The binder covered a mostly helical surface on the DNA-binding protein Mpal_0536, where two helices and the loop joining them presented leucines and other nonpolar side chains, interspersed with glutamines and basic residues. The design was a helical minibinder of 86 residues.

The target sequence was: MGDDELAELRRRRMAQLQSQQMDQQQMDEEKQRAKSAMQMALMQILEPEARERLNTIRLTKPEFAAGVEQQLVMLAQSGRIKQKISDAQLKDLLRQLIPAKKDFNIVRK

The starting binder was: SDQELALRLLYLLIQIQEIVKDDEIFKEIASRILKFASKAEEKGKKELEEKFIDKLLEIVKTSPDPDEAPEKLLKVIDEFEKELDQ

Folding the sequences together gives this model.
Amino acid sequence: MGDDELAELRRRRMAQLQSQQMDQQQMDEEKQRAKSAMQMALMQILEPEARERLNTIRLTKPEFAAGVEQQLVMLAQSGRIKQKISDAQLKDLLRQLIPAKKDFNIVRK
Amino acid sequence: SDQELALRLLYLLIQIQEIVKDDEIFKEIASRILKFASKAEEKGKKELEEKFIDKLLEIVKTSPDPDEAPEKLLKVIDEFEKELDQ
């Protein structure tokens, strides 16, 4: 009696774990597709060197990079970007946005 | 140039996003800014668009308080929208 119940609990647990694993895989695939779609959109908006600079920033400041990317796409969808943004243009914009040390820049006002 | 204006709009939107904490309020402000800029371009009122961007940038730089900035931004947007529609 106890061995049969234990075997059934193990089968239920194993099926549950497999279902959770499949759900996680589908969620991971959807996240990867969204990231790929964003990167494809940014290829239309940014010159290659500018895109790589933003990718590098994402490694250390992922939320800031995501915000910049969202605004880039929004601006492009509104028809405002007539040509790809160069690395020089992006670098100049980022210098104005990312103070090297906030406490230094805030003091200057 | 058109590219310089686009970069100034990008800078403005990123700065507002840093200040405005409520995502829905930010999206409303961003949408109205882009609609104004597009309409000003269609009407050939680039000088008014530049003044609009300058005024909003001034608010961001001088009044970065997340509790006050949204109201100041929306007030300016409303004033410029009324002027554009005349």

All structures and outcomes described here were computed predictions, and none was measured in an experiment.

The binder's first helix lay along both target helices, while its second and third helices reached the target around Q71, M74 and the loop residue R80. Each variant was made from the current lead, initially the starting design, and compared with it.

The first change, A6V, enlarged a helix 1 alanine that rested against the target's R80. In predicted binding, it made the design superior to the starting one, and it became the current lead. The valine still touched R80, while the binder's L9 lost its contact with that arginine. The extra methyl groups probably filled the space beside the loop more fully.

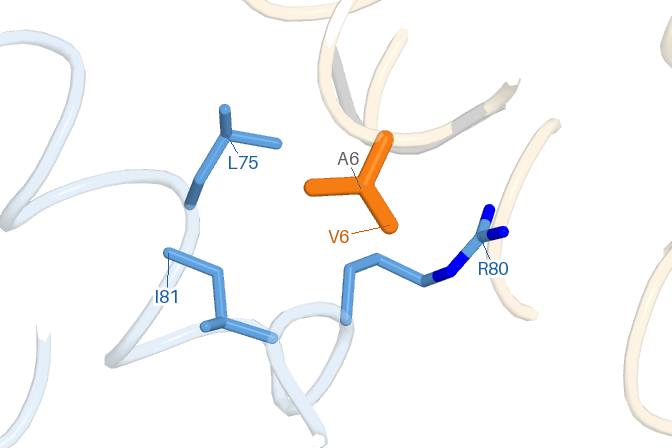
A6V is shown beside target L75, R80 and I81, with the old side chain in gray, the new one in orange and target residues in blue. Here and below, any dashes link polar atoms that lie close in one sampled model; the text follows the consensus of the predictions, so the two can differ.

E41L replaced a helix 2 glutamate that lay against the target's R80 and formed a salt bridge with it. The binder ended up binding worse in the model. Leucine kept the contact with R80, and the binder's L9 regained its own, but this packing apparently did not repay the lost charge pairing.

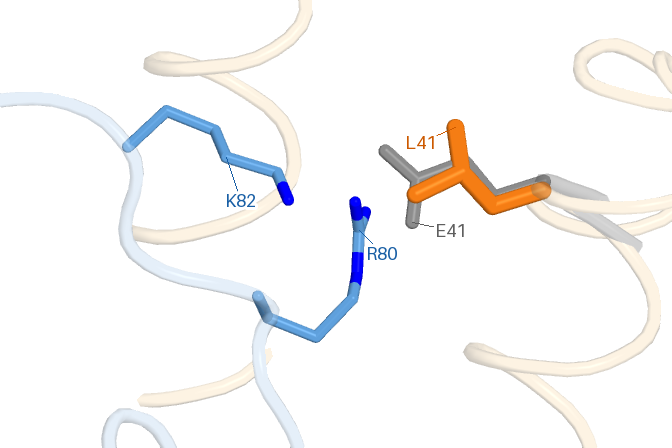
E41L is shown with target R80 and K82.

The next variant combined L10D, F26I and E41Q. In helix 1, L10 sat among the target's Q71, L72, L75 and L93; in helix 2, F26 touched Q71 and E41 paired with R80. The prediction placed the variant far below the current lead, and gave it no reliable position on the target. Burying a carboxylate among leucines is costly, which made L10D the likeliest culprit, although the three changes could not be separated.

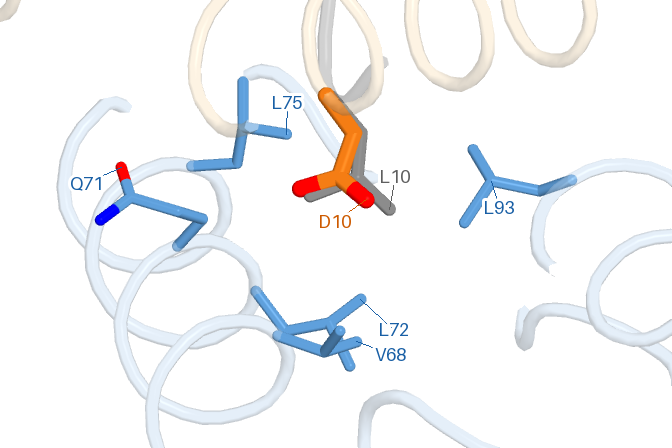
L10D is overlaid on the earlier design's pose, among target V68, Q71, L72, L75 and L93.

V6Q, L7Y and E18W came together in helix 1. V6 had touched the target's R80, L7 had lain against I85 and Q89, and E18 had lacked a steady partner. In expected binding, the combination was far inferior to the current lead.

The binder's Q6 met the target's I81 and hydrogen-bonded to the backbone of K82 and Q83. Y7 touched target Q89 and L93, with hydrogen bonds to D92, Q96 and the L93 backbone, and W18 reached target F64. These added contacts did not explain the loss. One possibility was that the new polar groups gave up more in leaving water than they recovered at the interface.

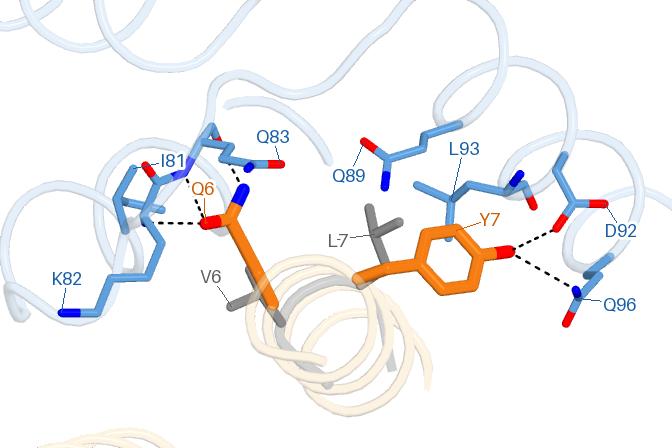
V6Q and L7Y are shown with target I81, K82, Q83, Q89, D92, L93 and Q96.

I14V trimmed a helix 1 isoleucine that contacted the target's V68, Q71 and L97. The binder was predicted to bind about as well as before, and the change was not kept. Valine reached the same partners, so the missing carbon seemed to contribute little.

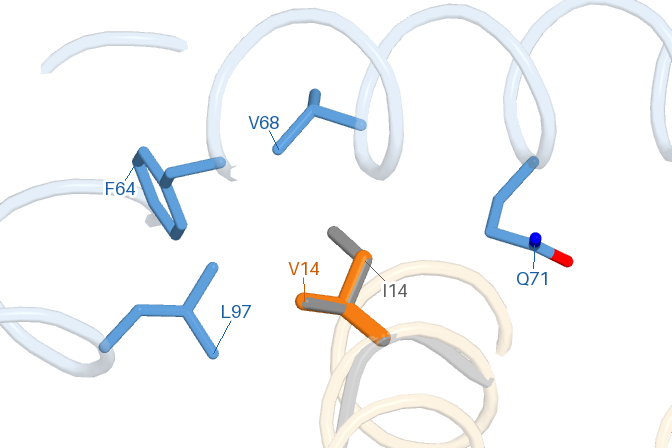
I14V is shown near target F64, V68, Q71 and L97, with the old binder overlaid on the new pose.

Another variant changed that isoleucine through I14M, together with Q15K and A37G. The neighbouring Q15 had touched the target's L97, and the backbone of A37, in helix 2, had hydrogen-bonded to its R80. The calculation put this variant level with the current lead, which stayed in place. Methionine extended the existing contacts to target F64 and G67, and lysine still met L97, but G37 only grazed R80 and the binder's E41 no longer packed against it. Gains and losses may have cancelled, or each may have been small.

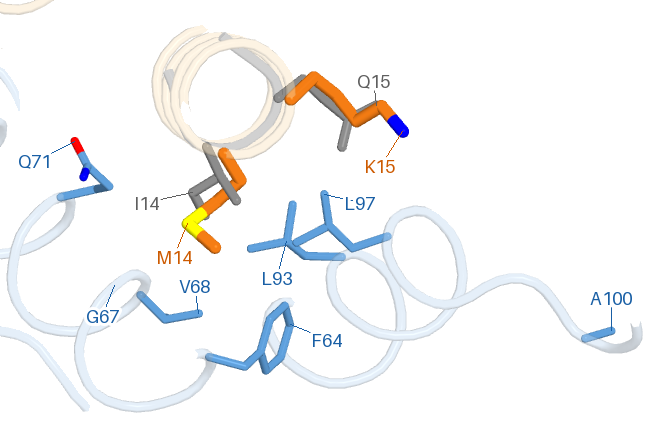
I14M and Q15K are shown with target F64, G67, V68, Q71, L93, L97 and A100.

L9K put a lysine where a helix 1 leucine had leaned on the target's L75. For predicted binding, this made the design far inferior to the current lead, and no bound arrangement could be trusted. The change probably removed useful hydrophobic contact while bringing a positive charge close to the target's R80.

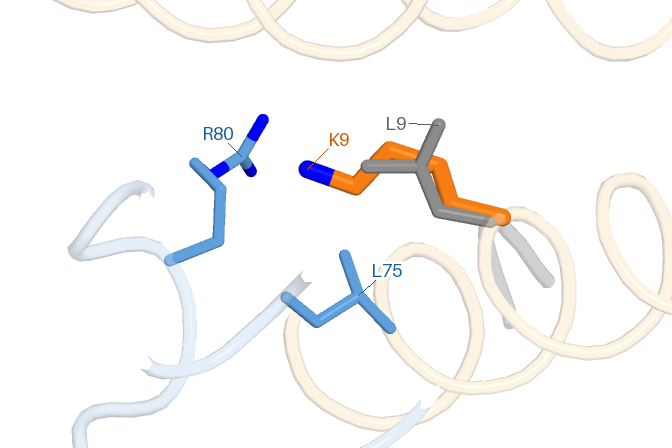
L9K is overlaid on the earlier design's pose, beside target L75 and R80.

A37V enlarged the helix 2 alanine whose backbone hydrogen-bonded to the target's R80. The binder ended up with weaker computed binding. Valine made contact with R80, but the binder's E41 stopped packing against that arginine and E49 lost its salt bridge to it. The branched side chain probably nudged R80 away from its acidic partners.

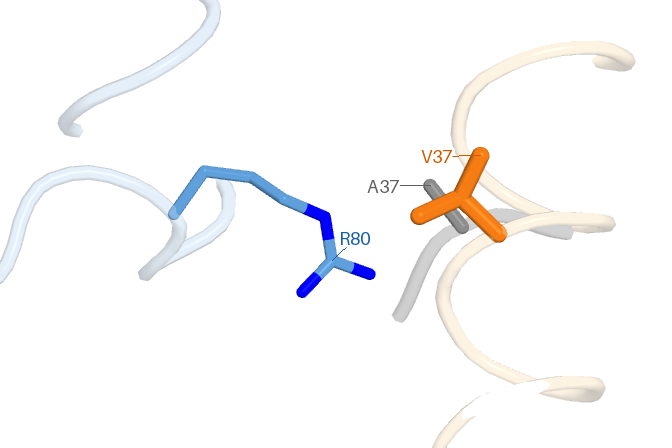
A37V is shown next to target R80.

L7F, I14V and E41R were then tried together. L7 had contacted the target's I85 and Q89, I14 its V68, Q71 and L97, and E41 its R80. The model placed the variant far below the current lead and found no convincing way to seat it. Since I14V alone had been neutral, suspicion fell on the other two changes: an arginine at 41 could repel R80, and a rigid ring at 7 might not fit.

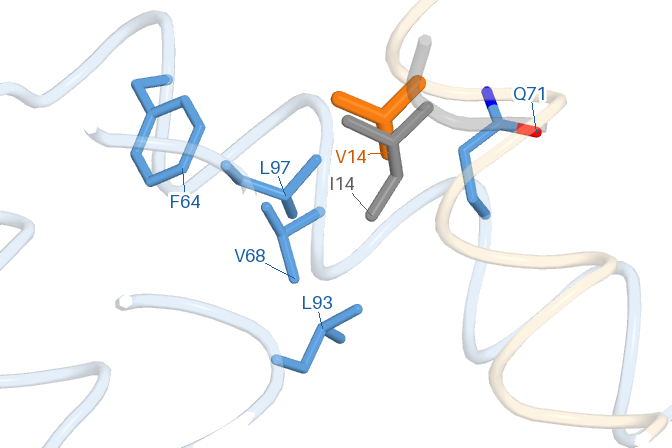
The I14V change of this variant is shown with target F64, V68, Q71, L93 and L97.

E49K reversed the charge of the helix 3 glutamate that formed a salt bridge with the target's R80. Its expected binding was far inferior to that of the current lead, and the geometry of the complex became uncertain. An attraction to R80 had presumably been lost, with repulsion in its place.

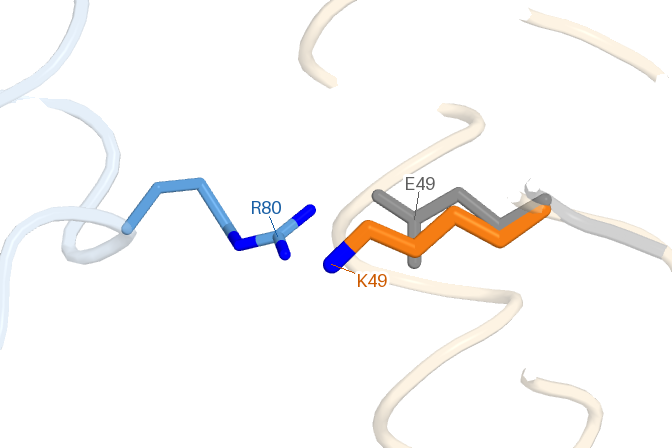
E49K is overlaid on the earlier design's pose, near target R80.

L10V shortened the helix 1 leucine nestled among the target's Q71, L72, L75 and L93. The binder was predicted to bind far worse. Valine still met the leucines but no longer reached Q71. Elsewhere, the binder's Q3 lost its hydrogen bond to target Q89, and its Q15 and F26 came away from target L97 and Q71, respectively. Such scattered losses suggested that leucine's length and shape helped seat the whole binder, and that being hydrophobic was not enough here.

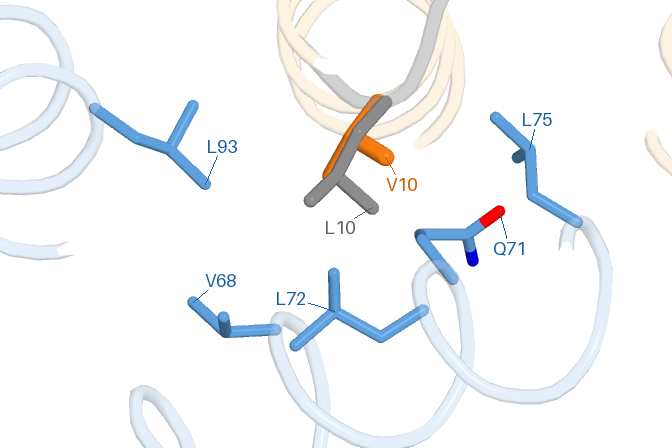
L10V is shown among target V68, Q71, L72, L75 and L93.

S38E changed a helix 2 serine that only brushed the target's S78 and R80. The prediction put it below the current lead. The glutamate made only glancing contact with R80, without a salt bridge, and the binder's E41 lost its packing there. Another acid so close to E41 may have disturbed the existing arrangement without finding a partner itself.

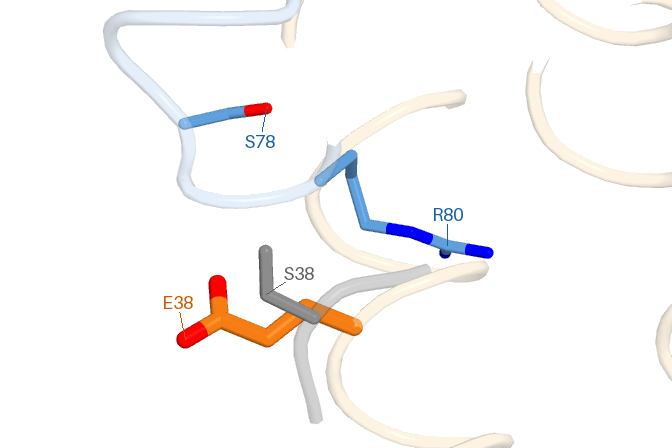
S38E is shown with target S78 and R80.

E49I exchanged the helix 3 partner of the target's R80 for an uncharged, branched residue. In modelled binding, the variant was far inferior to the current lead, with no dependable placement on the target. Taken with E49K, this suggested that losing the glutamate was damaging in itself, even without an added positive charge.

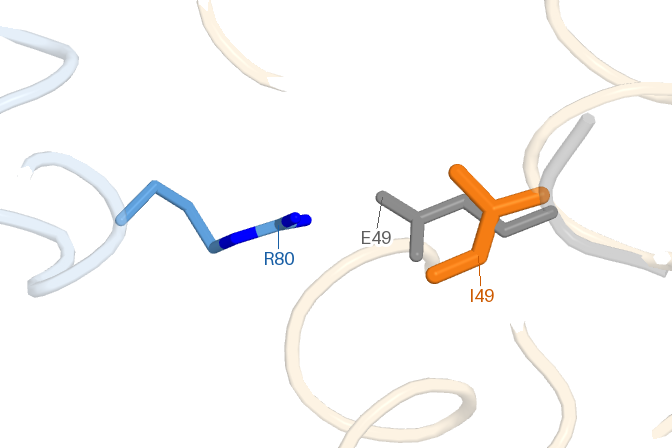
E49I is overlaid on the earlier design's pose, beside target R80.

V6W, Y11Q and L34I spanned the first two helices. V6 had touched the target's R80, Y11 had covered its L93, Q96 and L97, and L34 had rested on its M74, L75 and S78. The binder ended up binding far worse in the calculation, which did not settle on a credible complex. Tryptophan may have crowded the loop, glutamine gave up a broad aromatic surface, and isoleucine altered the shape of a packing residue, but none could be blamed individually.

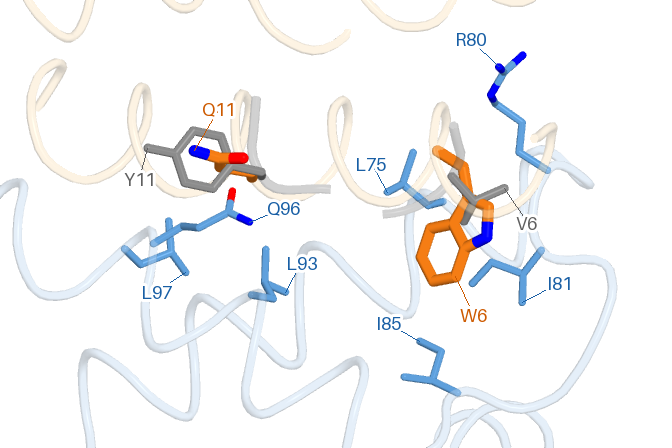
V6W and Y11Q are shown with target L75, R80, I81, I85, L93, Q96 and L97.

A30N placed an amide on helix 2, where alanine had scarcely reached the target's M74. The prediction placed it above the current lead, and it was carried forward with A6V. The asparagine hydrogen-bonded to the target's Q71, while the binder's F26 ceased to pack against that glutamine. A short polar side chain probably suited the Q71 amide better than the phenyl ring had.

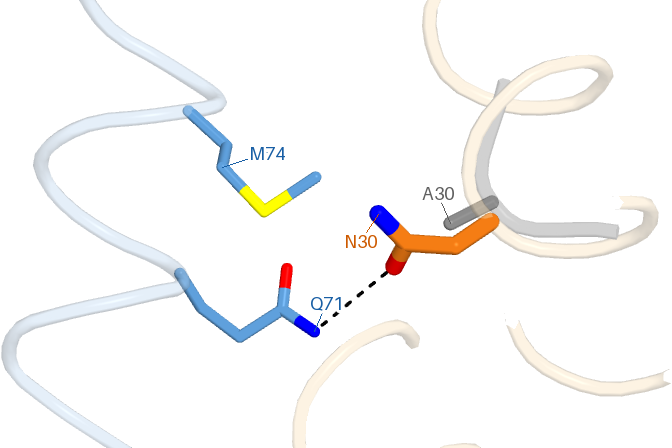
A30N is shown with target Q71 and M74.

L7M, E18M and S38L followed as a set. L7 had touched the target's I85 and Q89, E18 had made no lasting contact, and S38 in this lead had hydrogen-bonded to the backbone of target S78. In predicted binding, the set made the design superior to the current lead, and all three changes were kept.

M7 retained leucine's partners and added target L93, M18 reached target F64, and L38 only skimmed the target from S78 to R80. The binder's Q3 gained a hydrogen bond to the backbone of target K84, and its V6 gained contact with L75 and I81. In exchange, the binder's L9 left L75, and its E41 lost the salt bridge to R80. Flexible nonpolar side chains plausibly extended the packing along helix 1 enough to outweigh those losses, though the credit belonged to the set as a whole.

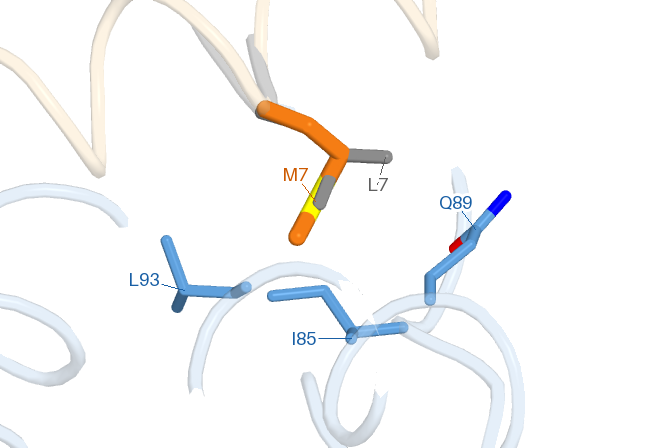
L7M is shown with target I85, Q89 and L93.

Q15L replaced a helix 1 glutamine that by then only grazed the target's L97. The binder was expected to bind about as well as before, so the current lead stood. Leucine made equally marginal contact, suggesting that this position lay too far toward the rim for added hydrophobicity to help.

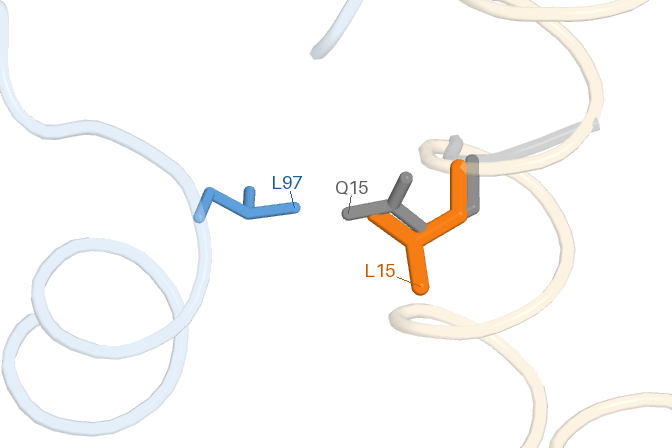
Q15L is shown beside target L97.

V6I added a carbon to the helix 1 valine lying against the target's L75, R80 and I81. The model put it level with the current lead, and valine was retained. Isoleucine contacted R80 and I81 but not L75, so the site appeared to tolerate slightly more bulk without rewarding it.

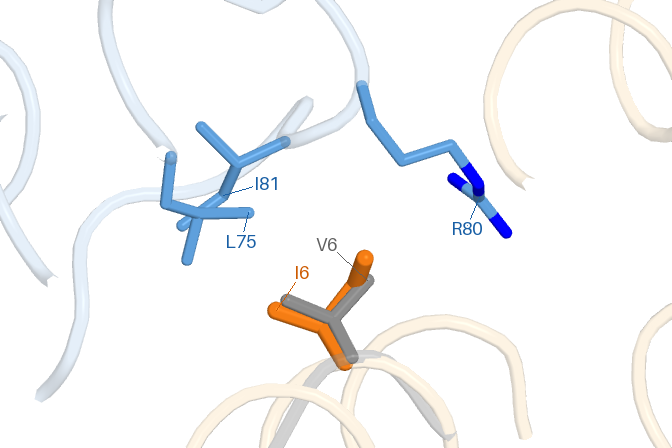
V6I is shown with target L75, R80 and I81.

F26H put a smaller, polar ring on helix 2, where phenylalanine now made only faint contact with the target's Q71. In computed binding, the variant was on par with the current lead and was not adopted. Histidine likewise hardly met Q71, which probably explained why the exchange mattered so little.

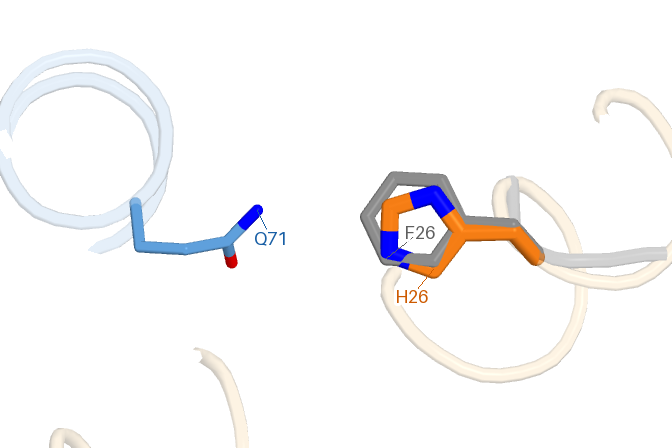
F26H is shown near target Q71.

The best design overall carried A6V, L7M, E18M, A30N and S38L. It was predicted to bind far better than the starting design, and its interface was modelled with confidence.

Its sequence was: SDQELVMRLLYLLIQIQMIVKDDEIFKEINSRILKFALKAEEKGKKELEEKFIDKLLEIVKTSPDPDEAPEKLLKVIDEFEKELDQ

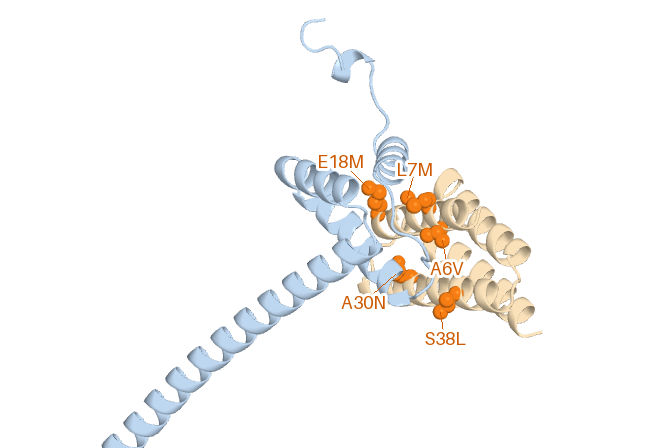
The whole final complex is shown with the target in pale blue, the binder in pale orange and the side chains that differ from the start as orange spheres.

Against this target, the predictions favored a first helix with a well-fitted nonpolar face. Its centre was the binder's L10, set among target Q71, L72, L75 and L93, where even valine was a poor substitute. Binder position 6 suited valine or isoleucine, and position 14 accepted isoleucine, valine or, in combination, methionine. Y11 covered target L93, Q96 and L97, while methionines at 7 and 18, tested only within a set, spread the contact from target I85 to F64. Binder positions 15 and 26 were peripheral and tolerated Q15L and F26H.

Around that face, the predictions favored well-placed polar partners. The binder's Q17 and N30 hydrogen-bonded to target Q71, and its Q3 to target Q89 and the loop backbone. The target's R80 was best served by a glutamate at binder position 49 and a small residue at 37, with the binder's D2 also pairing with it in the final model. Glutamate was preferred to leucine at 41, although its salt bridge did not persist.

The changes to avoid, by the same predictions, were removing the acid at 49, putting lysine at 9, shortening the leucine at 10, and crowding the target's R80 with valine at 37 or glutamate at 38. Combinations that put aromatic rings at binder position 6 or 7 also fared badly, even when they brought new hydrogen bonds.